# Designing a nanobody against a helical face of a DUF2384 domain protein

The surface covered here is a mostly helical face of the DUF2384 domain-containing protein from Stappiaceae. The binder is a nanobody, and residues are numbered sequentially along each chain, not by an antibody scheme.

Target sequence: MTTSQADSDLFWNHVRAVGRRLEAHFRPEKSMEWVCTPHPELGNRAPAALVAQGRVELVLELIDKMDERS

Starting binder sequence: QVQLVESGGGSVQAGGSLRLSCAASGRTSSIWLMAWFRQAPGKERENVAVIITGSDVAYYAESVKGRFTISRDNAKNTVYLQMNSLKPEDTAVYYCAADPVYGDDSPSANEWDYWGQGTQVTVSS

Folding the sequences together gives this model.
């Protein structure tokens, strides 16, 4: 794969994608808190930290589980 | 409905340091991302650093990694850009930008909802 669209892989595009998935679950203030809070399901890592490490897929998988419970 | 005001720009010799500030006001409760961009003469505007407000999680462009630090005041809607080991290539107008947590589906990565007026940074050799 050639990275021809650096803009599409930017950190904040991934943060935006997570935010869009959280809209069904939380108000804005709670979504911001959720992303910054360590979660046991993520090995006590905050979703924001995982996104910064290039691991947004783990965060999206956790949100998928939340969708299943709701 | 969100206003951003940059300050702290100026002139410095290569190797020097500057700290930029960006104060956000207005309806800031849903602002999730704050960032610094810069635009040098004859070049396109580029992202320098991004921070998720409410955390210390940040992203940096490769050209500034290790030299610049984005941070925020826990008590205020203010972000900072600490610029160390400045080079003449860092000369640019620096812009603060902010984006809401549930922003629109912008087709362009450089389209943020709110922008400041810019502050000039000049690094002389």
């Amino acid at each position: 794969m050639t990275t021809s669209q650096a803009d599409s892989d930017l950190f904040w595009n991934h943060v935006r994608a997570v935010g869009r998935r959280l809209e069904a679950h939380f108000r804005p203030e709670k979504s911001m808190e959720w992303v910054c809070t360590p979660h046991p399901e993520l090995g006590n890592r905050a979703p924001a930290a995982l996104v910064a490490q290039g691991r947004v897929e783990l965060v999206l998988e956790l949100i998928d589980k939340m969708d299943e419970r709701s | 409905q969100v206003q951003l005001v940059e300050s702290g720009g100026g002139s410095v010799q290569a190797g020097g340091s500057l700290r930029l500030s960006c104060a956000a006001s207005g309806r800031t409760s849903s602002i999730w991302l704050m960032a610094w961009f810069r635009q040098a003469p004859g070049k396109e505007r580029e992202n320098v650093a991004v921070i998720i407000t409410g955390s210390d999680v940040a992203y940096y462009a490769e050209s500034v990694k290790g030299r610049f630090t984005i941070s925020r005041d826990n008590a205020k809607n203010t972000v900072y850009l600490q610029m160390n080991s400045l080079k003449p290539e860092d000369t640019a107008v620096y812009y603060c930008a902010a984006d809401p947590v549930y922003g629109d589906d912008s087709p362009s990565a450089n389209e943020w909802d709110y922008w400041g007026q810019g502050t000039q940074v000049t690094v002389s050799s």

The target offers a greasy patch: Phe11, Trp12, Val15, Met32, Val35, Cys36 and Ala48. Beside it lies a more polar edge with Arg16, Glu23, Phe26, Pro28 and Ser31. In the starting design, CDR1 and CDR2 cover most of the patch, while CDR3 reaches the edge. No experiment stands behind any of this: the structures and every effect on binding are computed.

Each step changes the working design, meaning the best one so far.

## Step 1: Ser30Trp, Val57Leu, Asp99Tyr

Ser30, in CDR1, has no steady target contact. Val57, in CDR2, packs against target Phe11 and Ala48, and Asp99, in CDR3, forms a salt bridge with target Arg16.

Per the run, this trio appears to compromise predicted binding severely, so the working design stays as it was. The model finds no reliable placement for the changed binder, so its contacts cannot be read. One likely cost is the salt bridge, since tyrosine lacks the negative charge to pair with Arg16.

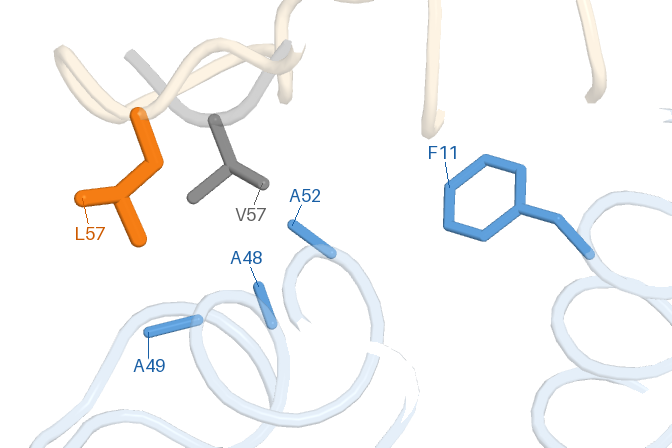
Val57Leu near target Phe11, Ala48, Ala49 and Ala52, with the old side chain gray, the new one orange and the target blue. These views use one predicted model apiece and draw its polar contacts as dashes; the discussion ignores those that don't recur across predictions.

## Step 2: Val101Ile, Ala109Asp, Glu111Asp

All three positions are in CDR3. Val101 packs against target Pro28, Ala109 against Asp7 and Trp12, and the backbone of Glu111 hydrogen-bonds to Arg16.

Looking at the three changes together, the predicted binding verdict is favorable, and all three join the working design. Ile101 now reaches Ser31 and Met32 as well as Pro28, and unchanged Tyr102 gains packing on Leu22. Asp109 has no steady contact, and Asp111 only brushes Arg16. The larger nonpolar side chain at 101 plausibly helps, but its share is not isolated.

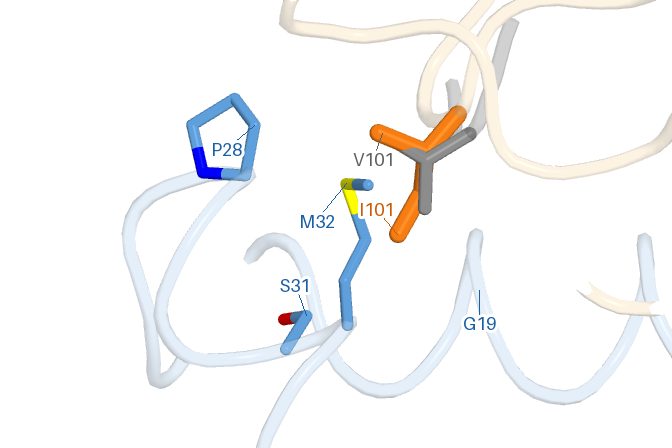
Val101Ile beside target Gly19, Pro28, Ser31 and Met32.

## Step 3: Gly54Leu, Ala58Val, Tyr59Ser

These changes fall in CDR2. Gly54 and Ala58 make only slight contact with target Cys36 and Ala52, whereas Tyr59 packs against Phe11.

Summary for the CDR2 trio: a large predicted setback, and none of it is kept. The modelled complex has no dependable pose. Serine is small and polar, so it probably cannot replace tyrosine's cover over Phe11, though the other two changes may share the blame.

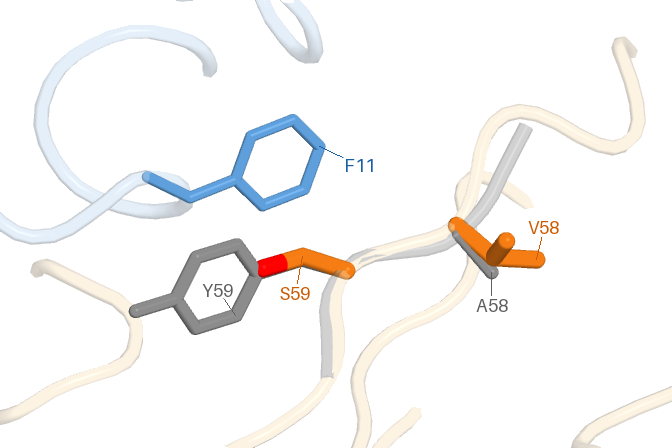
Tyr59Ser and Ala58Val, with target Phe11.

## Step 4: Pro107Thr, Trp112Phe

In CDR3, Pro107 packs against target Arg16 and Trp112 against target Trp12.

It is through Pro107Thr and Trp112Phe that the binder is modified, and its predicted affinity for the target holds about steady. Neither change is carried forward. Thr107 has only a light touch on Arg16, but Phe112 still packs on Trp12, and the backbone of Asp109 gains a hydrogen bond to Trp12. Phenylalanine presumably serves because it keeps an aromatic face against Trp12.

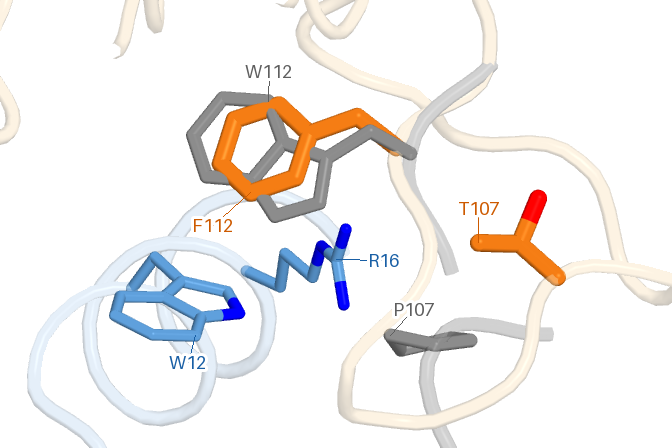
Pro107Thr and Trp112Phe near target Trp12 and Arg16.

## Step 5: Ser30Arg, Ser106Glu

Ser30 in CDR1 lightly contacts target Pro28 and Met32. Ser106 in CDR3 has no steady contact.

Per the run, the pair appears to boost predicted binding, and both changes enter the working design. Arg30 packs against Pro28, and Glu106 still touches nothing steadily. Arginine's longer side chain probably gives Pro28 cover that serine cannot, although the two changes were not separated.

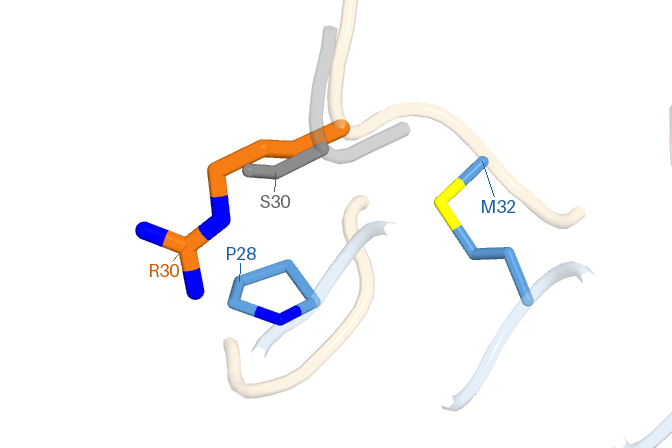
Ser30Arg beside target Pro28 and Met32.

## Step 6: Asp104Ser, Trp112Tyr

Asp104 in CDR3 has no steady target contact; Trp112 packs against target Trp12.

Looking at this pair, the predicted binding verdict is unfavorable, and the working design is unchanged. Tyr112 still packs on Trp12, and Asp99 now packs there too, but the backbone hydrogen bond from Asp111 to Arg16 disappears. That loss may contribute; the contacts do not show which change causes it.

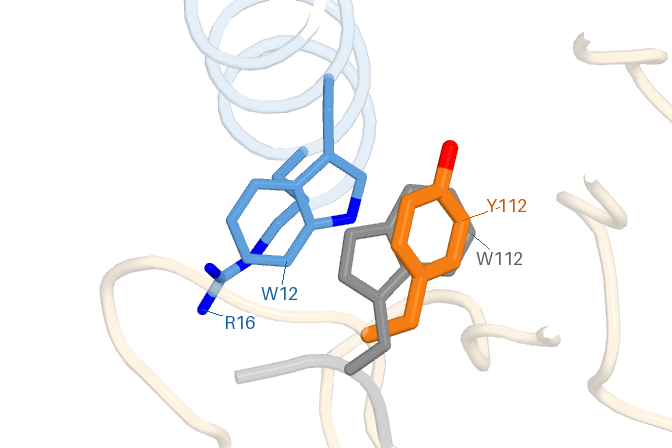
Trp112Tyr near target Trp12 and Arg16.

## Step 7: Trp32Phe, Ile52Trp, Tyr102Asn

This step alters three central contacts. Trp32 in CDR1 packs against target Val15, Gly19, Met32 and Val35. Ile52 in CDR2 packs against Phe11, Val15 and Ala48. Tyr102 in CDR3 packs against Gly19, Leu22, Glu23, Arg27 and Pro28, and hydrogen-bonds to Ser31 and the backbone of Phe26.

Summary for the trio: a large setback in the predictions, with nothing retained. No trustworthy pose emerges. Asparagine lacks tyrosine's aromatic ring, so lost packing at 102 is a likely part of the problem, but the three effects cannot be separated.

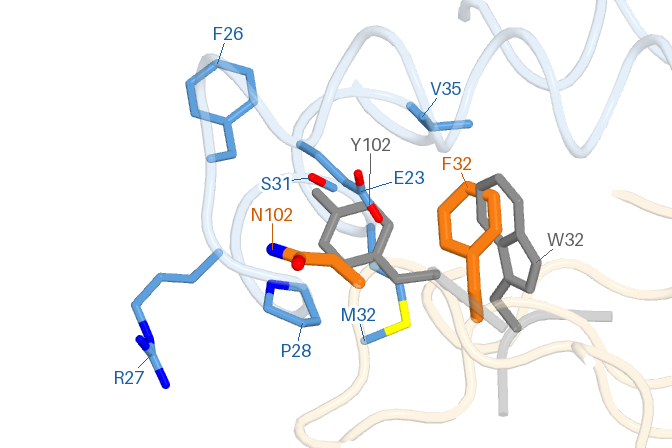
Tyr102Asn and Trp32Phe, with target Glu23, Phe26, Arg27, Pro28, Ser31, Met32 and Val35.

## Step 8: Ile101Val, Asp109Glu

Ile101 packs against target Pro28, Ser31 and Met32. Asp109 lightly touches Trp12, Asn13 and Arg16.

It is through these two CDR3 changes that the binder is modified, and its predicted affinity falls sharply; the working design keeps Ile101 and Asp109. Val101 merely grazes Gly19, while Glu109 lightly contacts Ser4 and Trp12. Tyr102 also loses its packing on Leu22 and Arg27 and its hydrogen bond to the Phe26 backbone. Valine's smaller size may leave the Pro28 edge poorly filled.

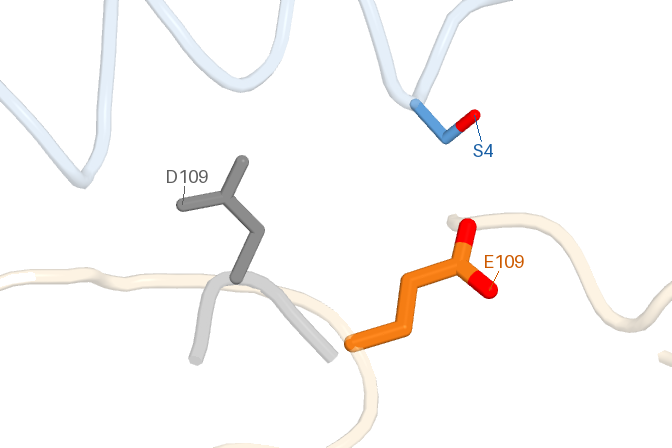
Asp109Glu near target Ser4.

## Step 9: Ile52Met, Ala58Leu

Both changes are in CDR2. Ile52 packs against target Phe11, Val15 and Ala48; Ala58 has a slight contact with Ala52.

Per the run, the pair appears to compromise predicted binding, so neither change is adopted. Met52 packs on Val35 and Ala48 instead, and Leu58 packs on Trp12, Val51 and Ala52. Meanwhile Val50 loses Phe11, Ser55 loses Cys36 and Val57 loses Ala48. The larger side chain at 58 may disturb its neighbors: new contacts arrive, but established ones go.

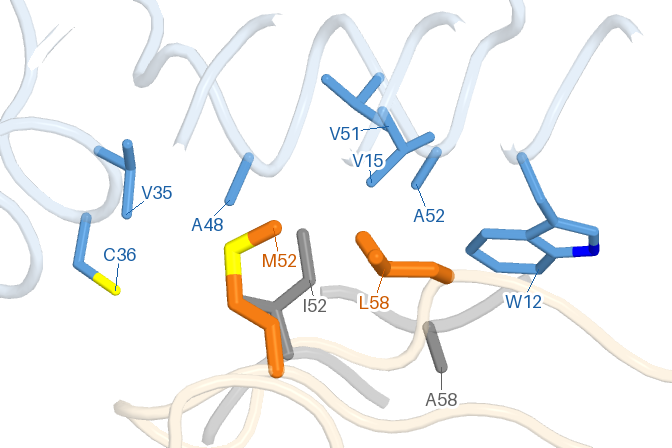
Ile52Met and Ala58Leu among target Trp12, Val15, Val35, Cys36, Ala48, Val51 and Ala52.

## Step 10: Ile101Thr, Tyr102Arg, Asp109Met

All three changes are in CDR3. Ile101 covers target Pro28, Ser31 and Met32, Tyr102 has the broad contacts described in Step 7, and Asp109 touches its surroundings lightly.

Looking at the trio, the predicted binding verdict is strongly unfavorable, and the working design stands. Thr101 keeps only Pro28, Arg102 just grazes Glu23, and Met109 packs on Asn13. Arginine's charge is opposite to that of Glu23, but this apparently does not make up for tyrosine's lost aromatic packing.

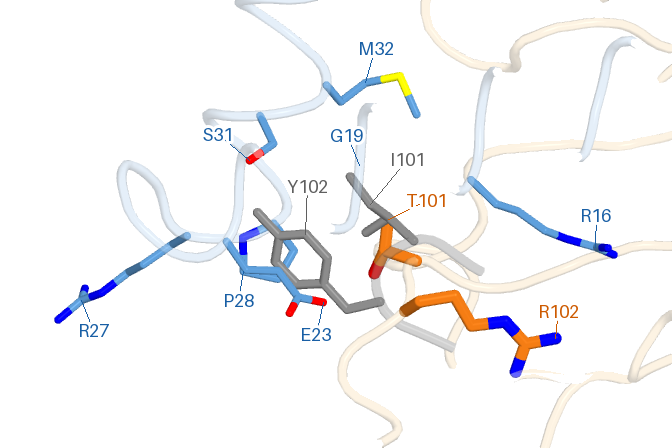
Tyr102Arg and Ile101Thr near target Arg16, Gly19, Glu23, Arg27, Pro28, Ser31 and Met32.

## Step 11: Val57Ile, Asp109Phe, Asp111Tyr

Val57 in CDR2 packs against target Ala48 and Ala49. In CDR3, Asp109 makes light contacts and the backbone of Asp111 hydrogen-bonds to Arg16.

Summary for these three: a large predicted setback, and none is carried forward. Ile57 keeps both alanines, and Tyr111 packs on Trp12, Asn13 and Arg16 with a hydrogen bond to Asn13. Phe109, however, has no steady contact, and Ile101 loses Pro28, Ser31 and Met32. The bulky aromatics may have displaced CDR3 from that edge.

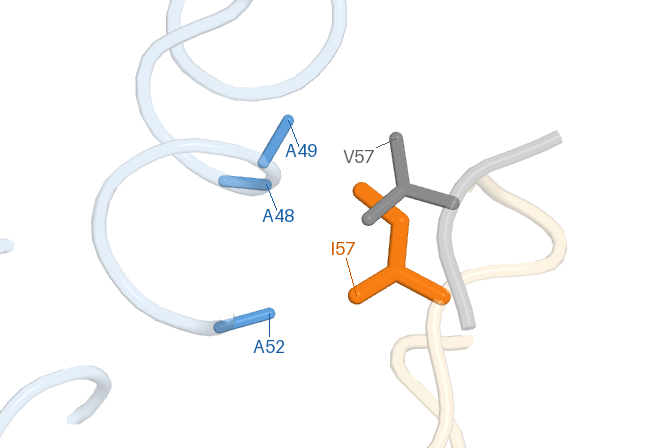
Val57Ile beside target Ala48, Ala49 and Ala52.

## Step 12: Ile52Leu, Tyr59Ile, Tyr102Asp

In CDR2, Ile52 packs against target Phe11, Val15 and Ala48, and Tyr59 against Phe11. Tyr102 in CDR3 spans the polar edge.

It is through this trio that the binder is modified, and its predicted affinity drops steeply; the working design is untouched. Leu52 packs on Met32 and Ala48, and Ile59 still covers Phe11. Asp102 sits close to Glu23, where two negative charges would be expected to repel.

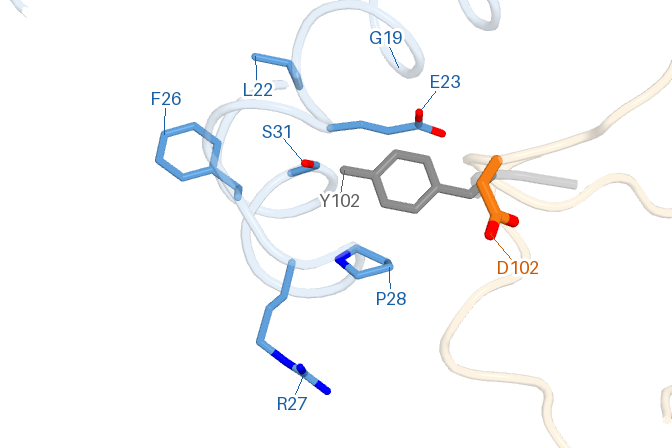
Tyr102Asp near target Gly19, Leu22, Glu23, Phe26, Arg27, Pro28 and Ser31.

## Step 13: Gly54Arg, Ser55Thr, Asp109Asn

Gly54 in CDR2 barely contacts target Cys36, which neighboring Ser55 packs against. Asp109 in CDR3 lightly touches Trp12, Asn13 and Arg16.

Per the run, the trio appears to compromise predicted binding heavily, and it is set aside. Arg54 packs on Met32, Thr55 keeps Cys36, Asn109 packs on Trp12, and Asp105 forms a salt bridge with Arg20. The only listed loss is the backbone hydrogen bond from Asp111 to Arg16, which seems too little to explain so large a drop.

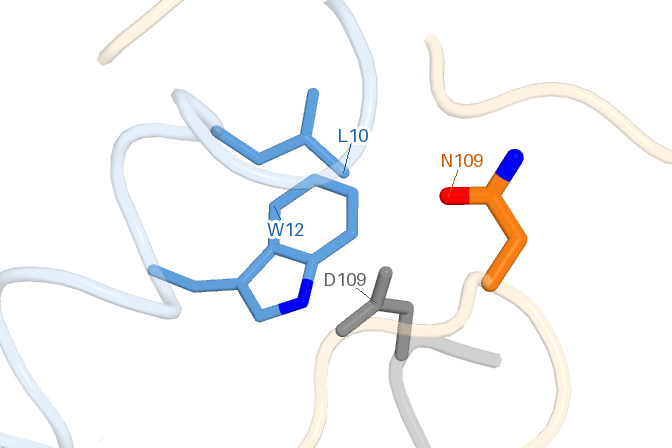
Asp109Asn near target Leu10 and Trp12.

## Step 14: Arg30Ser, Tyr102Ile

Arg30 in CDR1 packs against target Pro28, and Tyr102 in CDR3 contacts much of the surrounding edge.

Looking at both changes, the predicted binding verdict is strongly unfavorable, so Arg30 and Tyr102 remain. Ser30 has no steady contact, Ile102 only skims Glu23, and Ile101 loses Ser31 and Met32. Isoleucine is nonpolar but has neither the ring nor the hydroxyl of tyrosine, which probably matters here.

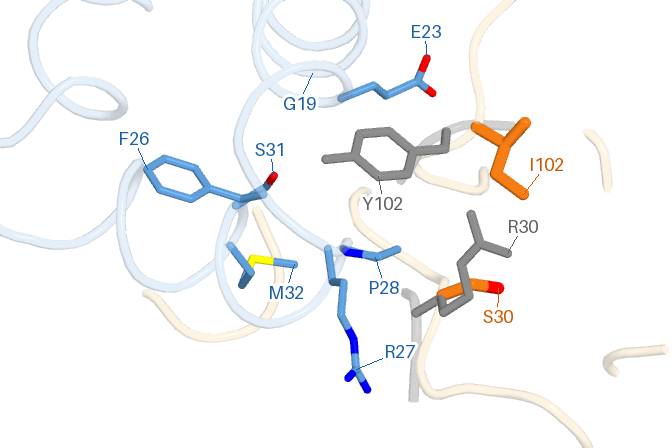
Tyr102Ile and Arg30Ser, with target Gly19, Glu23, Phe26, Arg27, Pro28, Ser31 and Met32.

## Step 15: Tyr59Ile, Ile101Arg, Asp109Gln

Tyr59 in CDR2 packs against target Phe11. In CDR3, Ile101 packs against Pro28, Ser31 and Met32, and Asp109 makes light contacts.

Summary for the trio: a large setback by prediction, with no change kept. Ile59 covers Phe11 and Ala52, Arg101 forms a salt bridge with Glu23 while packing on Pro28, and Gln109 grazes Trp12. Tyr102 loses Leu22 and Arg27. The new salt bridge evidently does not offset the other effects, perhaps because a charged side chain suits Met32 poorly.

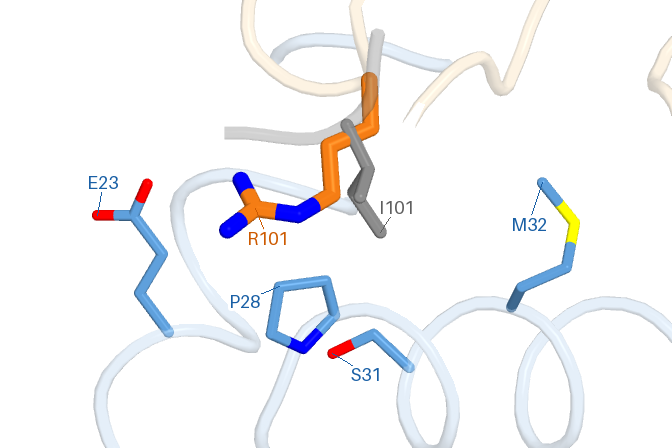
Ile101Arg near target Glu23, Pro28, Ser31 and Met32.

## Step 16: Val57Glu, Ile101Met

Val57 in CDR2 packs against target Ala48 and Ala49; Ile101 in CDR3 packs against Pro28, Ser31 and Met32.

It is through this pair that the binder is modified, and its predicted affinity falls. The working design retains Val57 and Ile101. Met101 holds all three contacts, and Glu57 packs on Ala48, Ala49 and Ala52, but Ser55 loses Cys36. Placing a negative charge against nonpolar alanines is a plausible cost.

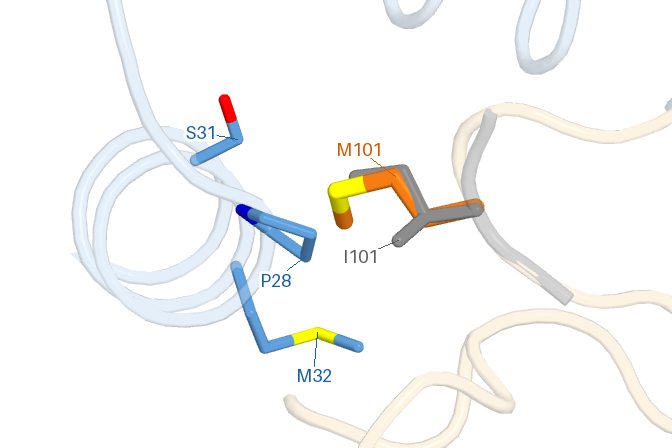
Ile101Met beside target Pro28, Ser31 and Met32.

## Step 17: Tyr59Met, Asp104Ser, Asp113Gln

Tyr59 in CDR2 packs against target Phe11. Asp104 and Asp113, both in CDR3, have no steady target contact.

Per the run, the trio appears to boost predicted binding, and all three changes are adopted. Met59 packs on Phe11 and Ala52, while Ser104 and Gln113 remain without steady contacts. Methionine's long nonpolar side chain may suit this spot, but Ile59 reached the same two residues in Step 15, so contacts alone do not explain the gain.

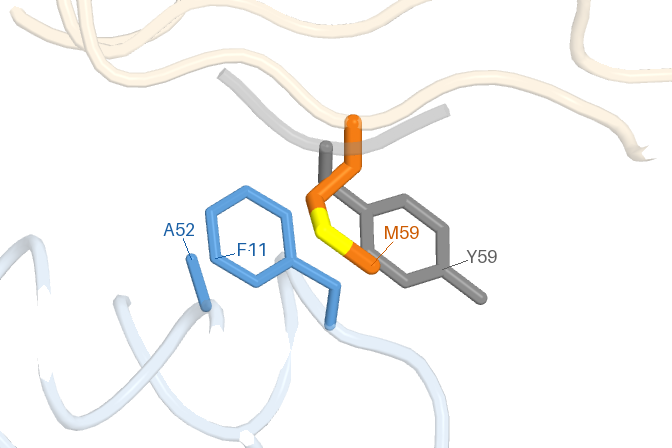
Tyr59Met beside target Phe11 and Ala52.

## The design that comes out best

The design from Step 17 is the overall best, predicted to bind far better than the start, with moderate confidence in its modelled interface. It combines the changes from Steps 2, 5 and 17.

Final binder sequence: QVQLVESGGGSVQAGGSLRLSCAASGRTSRIWLMAWFRQAPGKERENVAVIITGSDVAMYAESVKGRFTISRDNAKNTVYLQMNSLKPEDTAVYYCAADPIYGSDEPSDNDWQYWGQGTQVTVSS

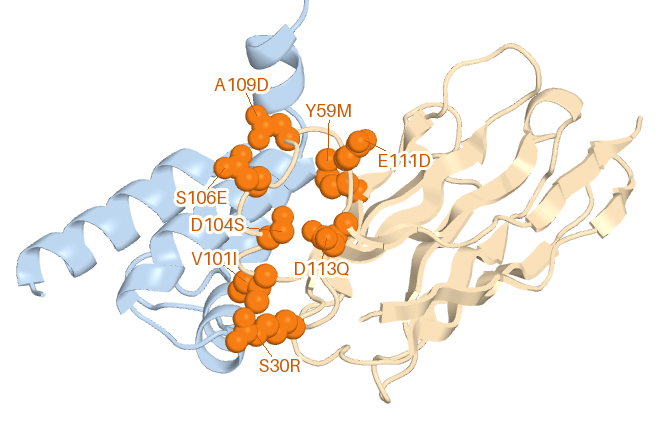
The whole final complex, with the target pale blue, the binder pale orange and the side chains that differ from the start shown as orange spheres.

## What this target wants from a binder

The predictions favor an aromatic, hydrogen-bonding side chain at 102, facing Gly19, Glu23, Phe26, Pro28 and Ser31 of the target. Asparagine, arginine, aspartate and isoleucine there all belong to strongly unfavorable combinations. Next to it, isoleucine is the best-supported choice at 101; valine, threonine, arginine and methionine all appear in losing sets, though never alone.

Around Phe11, Val15 and Ala48, the predictions favor keeping Ile52 and Val57, and a long nonpolar side chain such as methionine at 59. Trp32 is worth keeping over Val15, Gly19, Met32 and Val35, though its one replacement was tested in company. At 112, an aromatic residue should face Trp12: phenylalanine looks tolerable, tyrosine less certain.

At the margins, Arg30 is favored for covering Pro28, and Asp99 for pairing with Arg16. Aspartate at 109 and 111 is also the safer choice, even though the contacts explain little of its benefit.

What to avoid is negative charge near Glu23, bulk at 54 and 58, and trading established packing for a single new salt bridge. Most changes were made in groups, so these are leanings rather than rules. Single changes at 101, 59 and 109 would be the most informative next tests.